Client: The target is TsaE, a tRNA threonylcarbamoyladenosine biosynthesis protein from a Planctomycetaceae bacterium: MLSSRRPPSFFLGKPVTTWSYNADSQTQTHRLGHSLGHFADTGLVVAISGELGAGKTLFVRGVVDGLGGSPRDVSSPTFVLLQHYEARLPIHHADAYRLRSENEFLDLGTDEWLGHGITLIEWADRISGCLPANHLHLRITVTGETSRQLQFTANGTETVKLVDRLAEHFQPISDRRQ

The starting design is a 74-residue minibinder: MTPTEKVKKGYREGIEWEIEKFEKKMSKASSPKRREKIRKWFLKQLKYLYRYFKIMMRHAREEEARIASGGSSQ

Predicted complex (target, then binder):
Amino acid sequence: MLSSRRPPSFFLGKPVTTWSYNADSQTQTHRLGHSLGHFADTGLVVAISGELGAGKTLFVRGVVDGLGGSPRDVSSPTFVLLQHYEARLPIHHADAYRLRSENEFLDLGTDEWLGHGITLIEWADRISGCLPANHLHLRITVTGETSRQLQFTANGTETVKLVDRLAEHFQPISDRRQ
Amino acid sequence: MTPTEKVKKGYREGIEWEIEKFEKKMSKASSPKRREKIRKWFLKQLKYLYRYFKIMMRHAREEEARIASGGSSQ
């Protein structure tokens, strides 16, 4: 039986891979974020795209929970562009929806926080040129009332390793004897 | 409300929201170390909110200037 995960490829000399997960519920979306947060190391940048209501903030809430922070502190940052959460690693949560340029994103002080702990950016398409080469991209697509497809594109060695750990963690439980 | 008045209102509301979060965290804090961490966190939140406010004020001022000049894009 072939694995559902493709082998890594390379772009500009760095490994790239894609992994997709079908979440049937908000709980599964939150659980995926929790596992990412649990496995994360400092320097992780996650660019999150998807339509309004797709579950971007729910996923972020999971990540904060998995890092040992308080998920109740997480809110959609529509009118509060950049938030900082305390956890095992510092977390910066940004929403680029209202920014008009990459320079405005830089004006938020990205040299102080981007890539120094965990960075989670909603609506990151607007600031794609500011993303480091080594980053994780997540696209959330609505596939039903409570179902979503979460597609991860890992750019760079560290993010490929992280996606590998996620994919292994979410292997079907039927393969395990308890 | 003018665009700048709307942005100033949002900023005041943002400050009030950050104060609410700060007070809630402080009410649960029992040690000087935890309280100091909460104070440092709060100062960062205010700093980020102010940077965002400056960006939005620039947007609002540009919009008001465009309206005052007749709004033509041709």
């Amino acid at each position: 039986m072939l694995s559902s995960r493709r082998p890594p490829s390379f772009f500009l000399g760095k490994p790239v891979t894609t992994w997709s997960y079908n979440a049937d519920s908000q709980t599964q979306t939150h659980r995926l974020g929790h596992s990412l947060g649990h496995f994360a190391d400092t320097g992780l940048v996650v660019a999150i795209s998807g339509e309004l209501g797709a579950g971007k903030t729910l996923f972020v809430r999971g990540v904060v929970d998995g890092l040992g922070g308080s998920p109740r502190d997480v809110s959609s940052p529509t009118f509060v562009l950049l938030q900082h959460y305390e956890a095992r690693l510092p977390i910066h949560h940004a929403d680029a929806y209202r920014l008009r340029s990459e320079n405005e994103f830089l004006d938020l002080g990205t040299d102080e926080w981007l890539g120094h702990g965990i960075t989670l950016i909603e609506w990151a398409d607007r600031i794609s040129g500011c993303l480091p080469a080594n980053h994780l991209h997540l696209r959330i697509t609505v596939t039903g009332e409570t179902s979503r497809q979460l597609q991860f594109t890992a750019n760079g060695t560290e993010t490929v390793k992280l996606v590998d750990r996620l994919a292994e963690h979410f292997q079907p439980i039927s393969d395990r004897r308890q | 409300m003018t665009p700048t008045e709307k942005v100033k209102k949002g900023y005041r509301e943002g400050i009030e929201w950050e104060i609410e979060k700060f007070e809630k965290k402080m009410s649960k804090a029992s040690s000087p170390k935890r309280r100091e961490k909460i104070r440092k966190w709060f100062l960062k939140q205010l700093k980020y909110l102010y940077r965002y406010f400056k960006i939005m004020m620039r947007h609002a001022r540009e919009e008001e200037a465009r309206i005052a000049s007749g709004g033509s894009s041709q």

How does it sit?

Consultant: The structures and every effect described come from computational predictions of the interface, not from measurements. Binder helix 2 makes most of the contacts, laying Y48, Y52 and I55 on a largely hydrophobic surface, while nearby charged residues pair with target R100, E104, D107 and E112. From helix 1, W17 touches target V80.

Client: What about K to N at position 44 and Y to F at position 52? In helix 2, K44 touches target H84, and Y52 meets target F79 and L81.

Consultant: Predicted affinity is about the same, so the starting design stays. N44 loses H84, F52 keeps both partners and adds target R98, and binder Y48 loses target H92. The hydroxyl at 52 seems dispensable, though gains and losses may cancel.

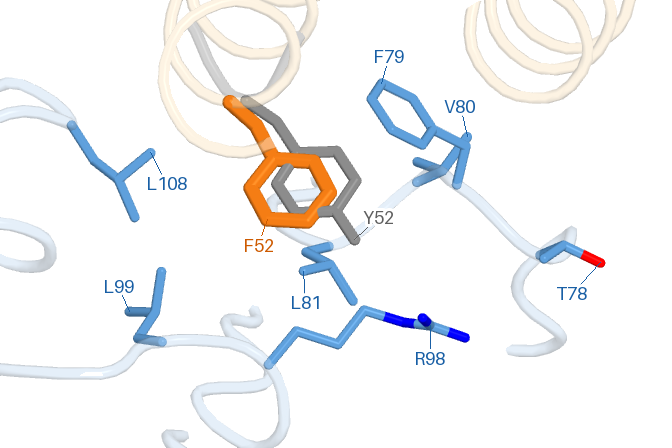
Y to F at position 52 near target F79, L81 and R98, with the old side chain gray, the new one orange and target residues blue. Throughout, dashed lines are the polar contacts of just the one model drawn; the discussion ignores those that don't recur across predictions.

Client: And Y to F at position 48 with I to M at position 55? Y48 lies against target L82, H84 and W113 and hydrogen-bonds to H92; I55 touches target L99, E104 and L108.

Consultant: This variant ranks worse. F48 gains target E112 but loses H92, and M55 loses L99. The missing hydrogen bond or a poorer fit of flexible methionine could be responsible.

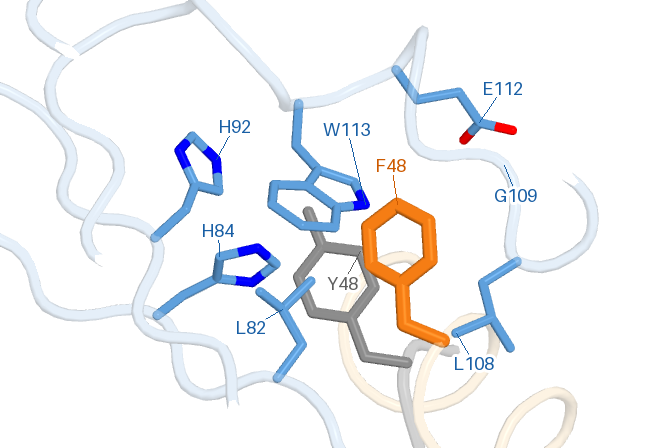
Y to F at position 48 among target L82, H84, H92 and W113.

Client: Suppose those tyrosines change together: Y to W at position 48, by target H92, and Y to V at position 52, by target F79 and L81?

Consultant: Predicted affinity rises, making this the best design so far. W48 contacts target H84, H92 and W113 and hydrogen-bonds to E112, while V52 touches target L81 and L82. A smaller residue one turn away may make room for the broad indole, but neither swap is isolated.

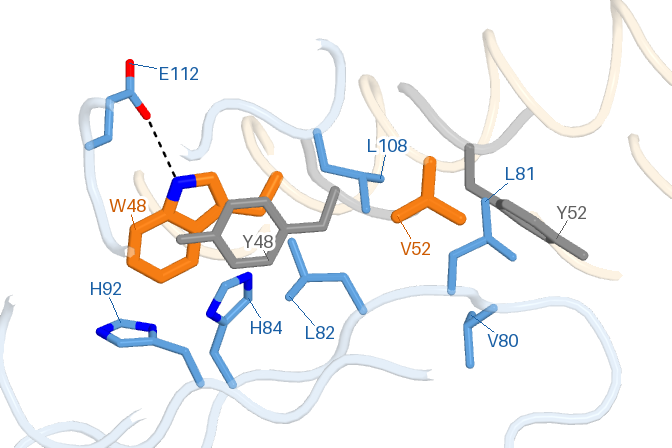
Y to W at position 48 and Y to V at position 52, with target L81, L82, H92 and E112.

Client: What of E to M at position 18, in helix 1, and F to Y at position 53, in helix 2? Neither old residue has a steady target contact.

Consultant: The calculation strongly favors the pair, and both carry forward. M18 rests on target V80, and binder W17 gains target S76, V80 and Q83; Y53 has no lasting partner. Replacing a charge with a nonpolar chain plausibly settles helix 1 against V80, though Y53 could help indirectly.

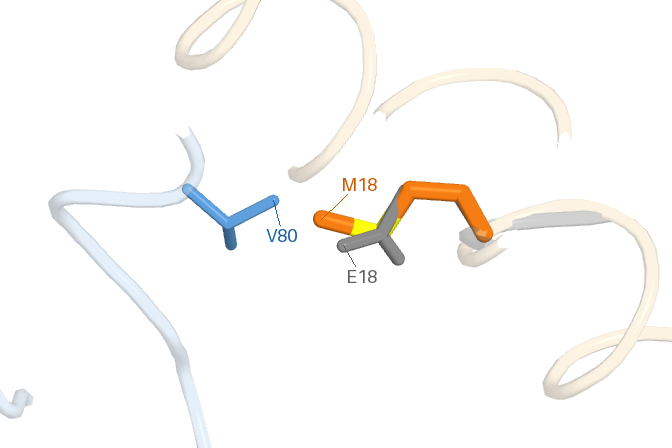
E to M at position 18 beside target V80, with the old binder laid onto the new pose.

Client: How about G to Y at position 10 and I to S at position 55? G10, in helix 1, grazes target F79, while I55 sits against target L99, E104 and L108.

Consultant: It ranks far worse than the best design so far. The binder cannot be placed reliably, so contacts offer no explanation. Serine may leave the leucines uncovered, or tyrosine may crowd F79.

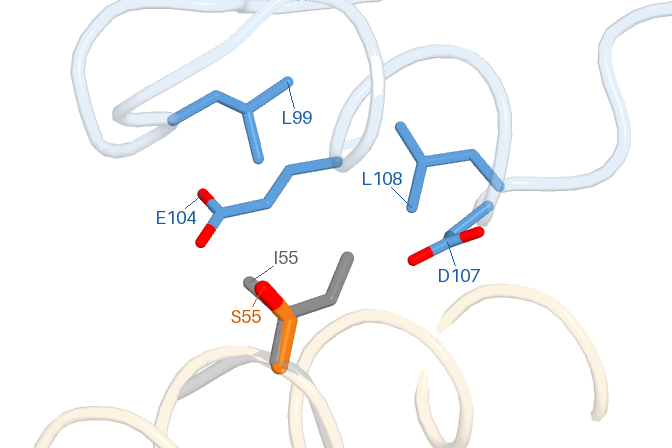
I to S at position 55 near target L99, E104 and L108, with the variant laid onto the earlier pose.

Client: And G to S at position 10, again near target F79, with W to K at position 17? W17 now spans target S75, S76, P77, V80 and Q83.

Consultant: Predicted affinity falls sharply. S10 still only brushes F79, K17 finds no stable partner, and binder M18 loses V80. Lysine probably cannot replace a flat ring lying across that target loop.

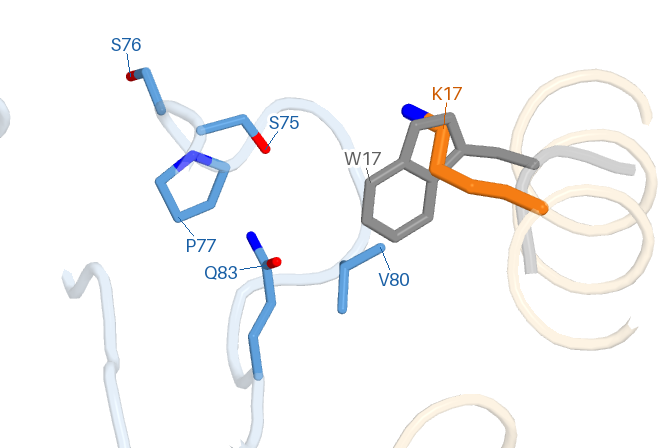
W to K at position 17 beside target S75, S76, P77, V80 and Q83.

Client: What about W to F at position 17, on that loop, and W to Y at position 48? W48 currently touches target L82, Q83, H84, H92 and W113.

Consultant: The ranking hardly moves, and both tryptophans stay. F17 keeps only target P77, while Y48 holds L82 and W113 and hydrogen-bonds to H92. Both sites appear to tolerate another aromatic, at least in this combination.

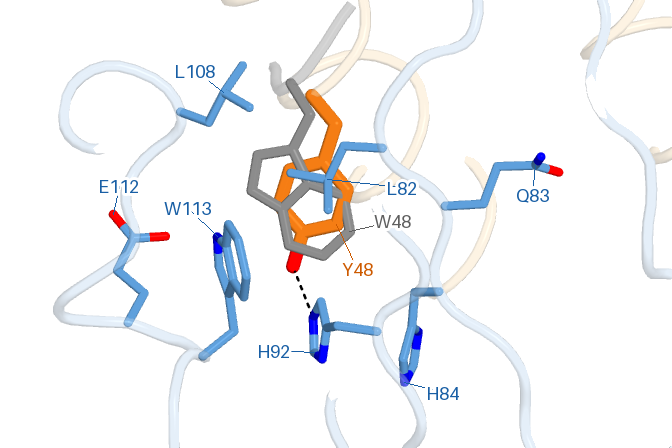
W to Y at position 48 among target L82, H92 and W113.

Client: Then W to L at position 17, on the same loop, and L to F at position 49? L49, in helix 2, contacts target F79 and V80.

Consultant: Predicted affinity is much lower. F49 retains both partners, but L17 has no steady contact and binder M18 slips off V80. Hydrophobicity alone may be insufficient at 17, although extra bulk at 49 could also displace helix 1.

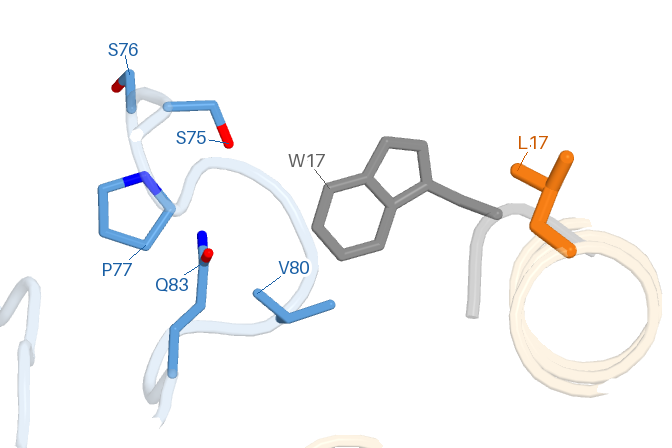
W to L at position 17 near target S76, P77 and V80.

Client: Within helix 1, what of G to F at position 14 and M to L at position 18? G14 skims target P77 and V80, and M18 leans on V80.

Consultant: The calculation strongly disfavors them. F14 reaches V80, but L18 does not, and binder W17 loses target S76, V80 and Q83. The new ring may wedge its neighbors away, or leucine may lack methionine's reach.

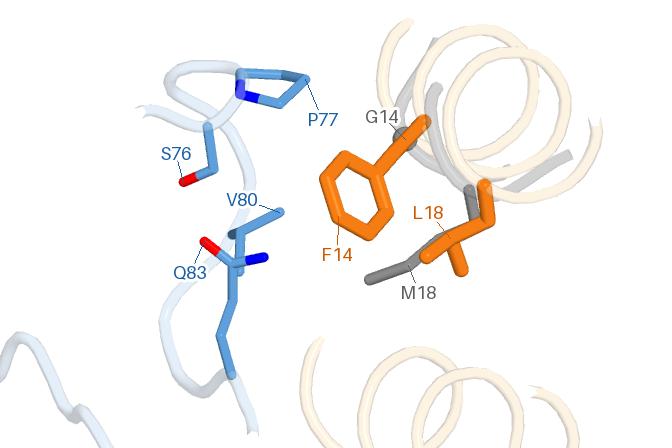
G to F at position 14 and M to L at position 18, with target P77 and V80.

Client: And K to T at position 44 with L to W at position 49? K44 touches target H84, and L49 target F79 and V80.

Consultant: This variant ranks far worse. The binder shifts: T44 loses H84, W49 keeps only V80, and binder W17 leaves target S76, P77 and V80. As with phenylalanine, a large ring at 49 may be too much, though both come with another swap.

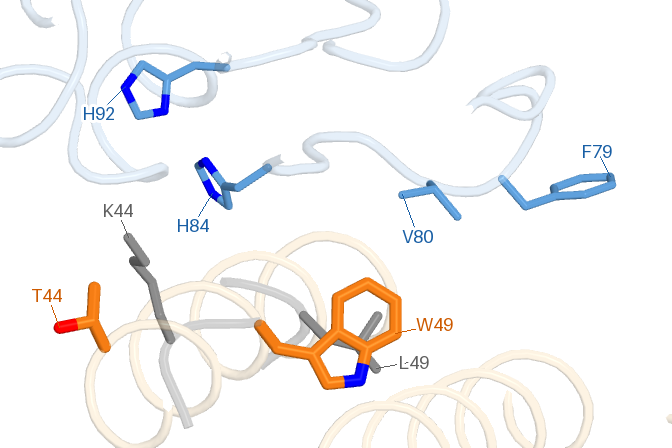
L to W at position 49 and K to T at position 44, with target F79, V80 and H84.

Client: How about M to D at position 18, against target V80, and H to P at position 59? H59, in helix 2, touches target R100 and hydrogen-bonds to E104.

Consultant: Predicted affinity falls steeply. No dependable pose emerges, so any reason rests on chemistry alone. Aspartate puts a charge beside nonpolar V80, and proline tends to break helices.

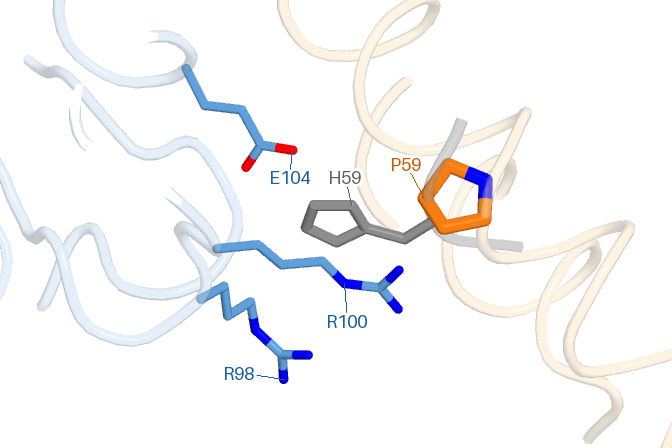
H to P at position 59 near target R100 and E104, with the variant laid onto the earlier pose.

Client: What about K to R at position 37 and H to F at position 59? K37, in helix 2, meets target E86, and H59 target R100 and E104.

Consultant: The pair is heavily disfavored by the calculation. The placement is again too uncertain to read. Since arginine keeps the charge, I suspect phenylalanine, which cannot make histidine's hydrogen bond, but the swaps are not separated.

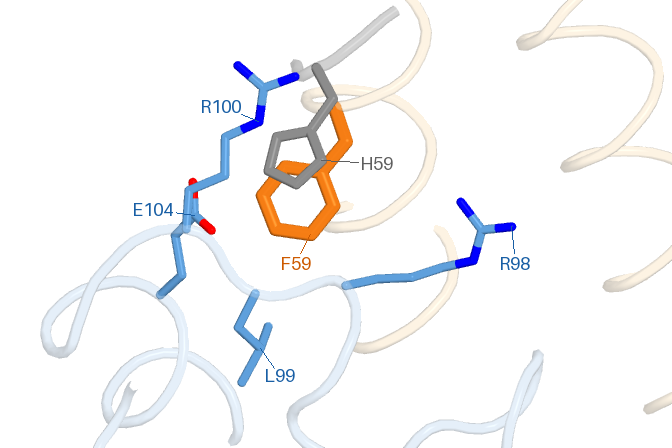
H to F at position 59 beside target R98, L99, R100 and E104.

Client: And W to F at position 17, on the target loop, with Q to E at position 45? Q45, in helix 2, hydrogen-bonds to the backbone of target L82 and H84 and touches Q83.

Consultant: Predicted affinity is far lower. E45 merely grazes H84, F17 has no steady partner, and binder W41 loses its bond to the H84 backbone. F17 is tolerated alongside Y48, which points toward E45: unlike glutamine, glutamate cannot donate a hydrogen bond to a backbone carbonyl.

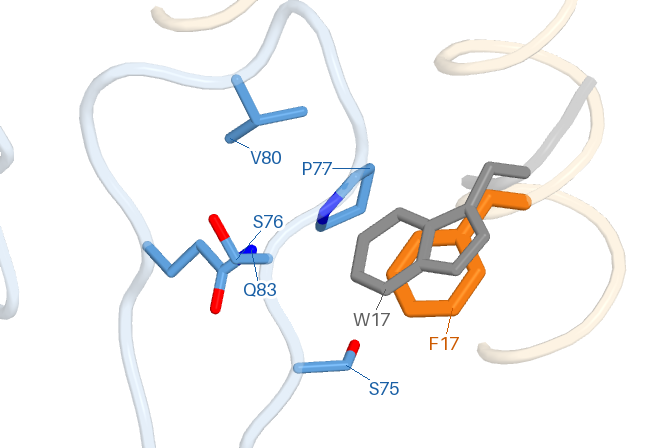
W to F at position 17 near target P77, V80 and Q83.

Client: What of G to E at position 10 and R to A at position 12, both in helix 1? G10 scarcely reaches target F79, and R12 has no regular target contact.

Consultant: It ranks better and becomes the best design so far. E10 lies against F79 and forms a salt bridge with target R98, and binder Y11 and Y53 also gain F79. A12 stays out of contact. The charge pair and fuller covering of F79 likely help, though A12 may contribute by stabilizing the helix.

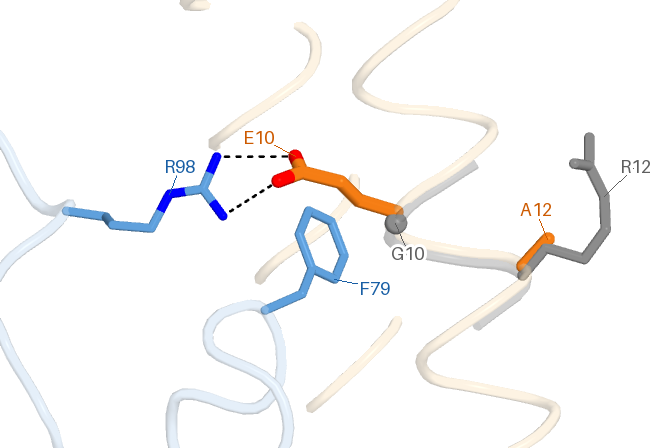
G to E at position 10 and R to A at position 12, with target F79 and R98.

Client: And Q to L at position 45 with R to Q at position 66? Q45 bonds to the backbone of target L82 and H84; R66, in helix 2, sits near the similarly charged target R100.

Consultant: Predicted affinity falls. L45 only brushes H84, Q66 makes no steady contact, and binder W17 loses target S76 and P77. Losing the backbone bonds probably outweighs any relief from repulsion.

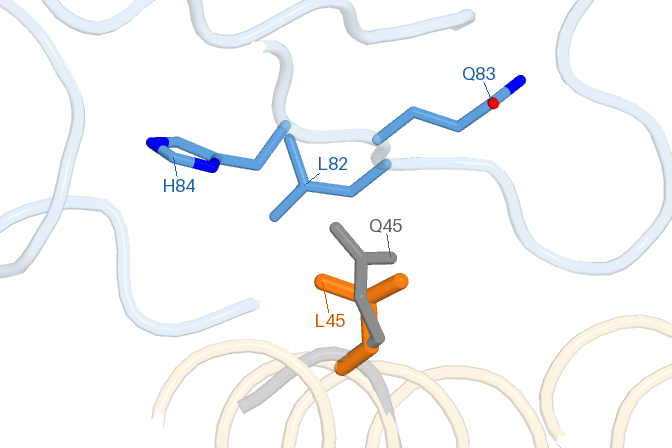
Q to L at position 45 beside target L82, Q83 and H84.

Client: Which design comes out best overall?

Consultant: The one carrying E10, A12, M18, W48, V52 and Y53. It ranks far better than the start, with a confidently predicted interface: MTPTEKVKKEYAEGIEWMIEKFEKKMSKASSPKRREKIRKWFLKQLKWLYRVYKIMMRHAREEEARIASGGSSQ

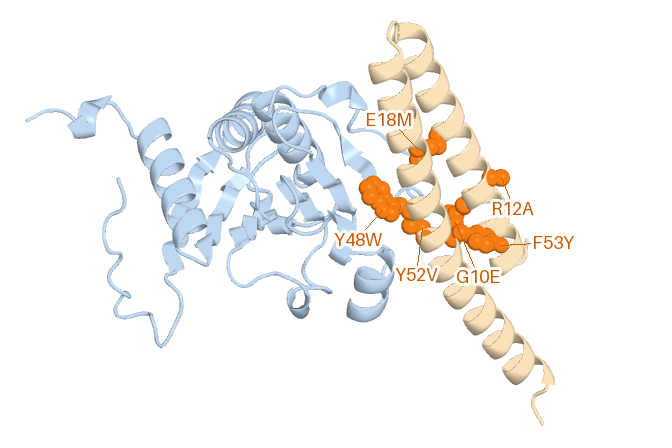
The whole final complex, with the target pale blue, the binder pale orange and side chains that differ from the start as orange spheres.

Client: What does this target want from a binder?

Consultant: On helix 2, the predictions favor glutamine at 45 to bond to the target strand's backbone, a hydrogen-bonding aromatic at 48, and compact hydrophobic side chains at 49, 52 and 55. Polar contacts border these, with binder H59 bonding to target E104 and binder K47 and R51 pairing with target E112.

On helix 1, they favor an aromatic at 17 over the loop around target P77, methionine at 18 against target V80, and glutamate at 10 beside target F79 and R98.

Because the swaps come in pairs, individual warnings are inferences. The predictions argue against large rings at 14 or 49, lysine or leucine at 17, an acid at 18, losing the amide at 45, serine or methionine at 55, and proline or phenylalanine at 59.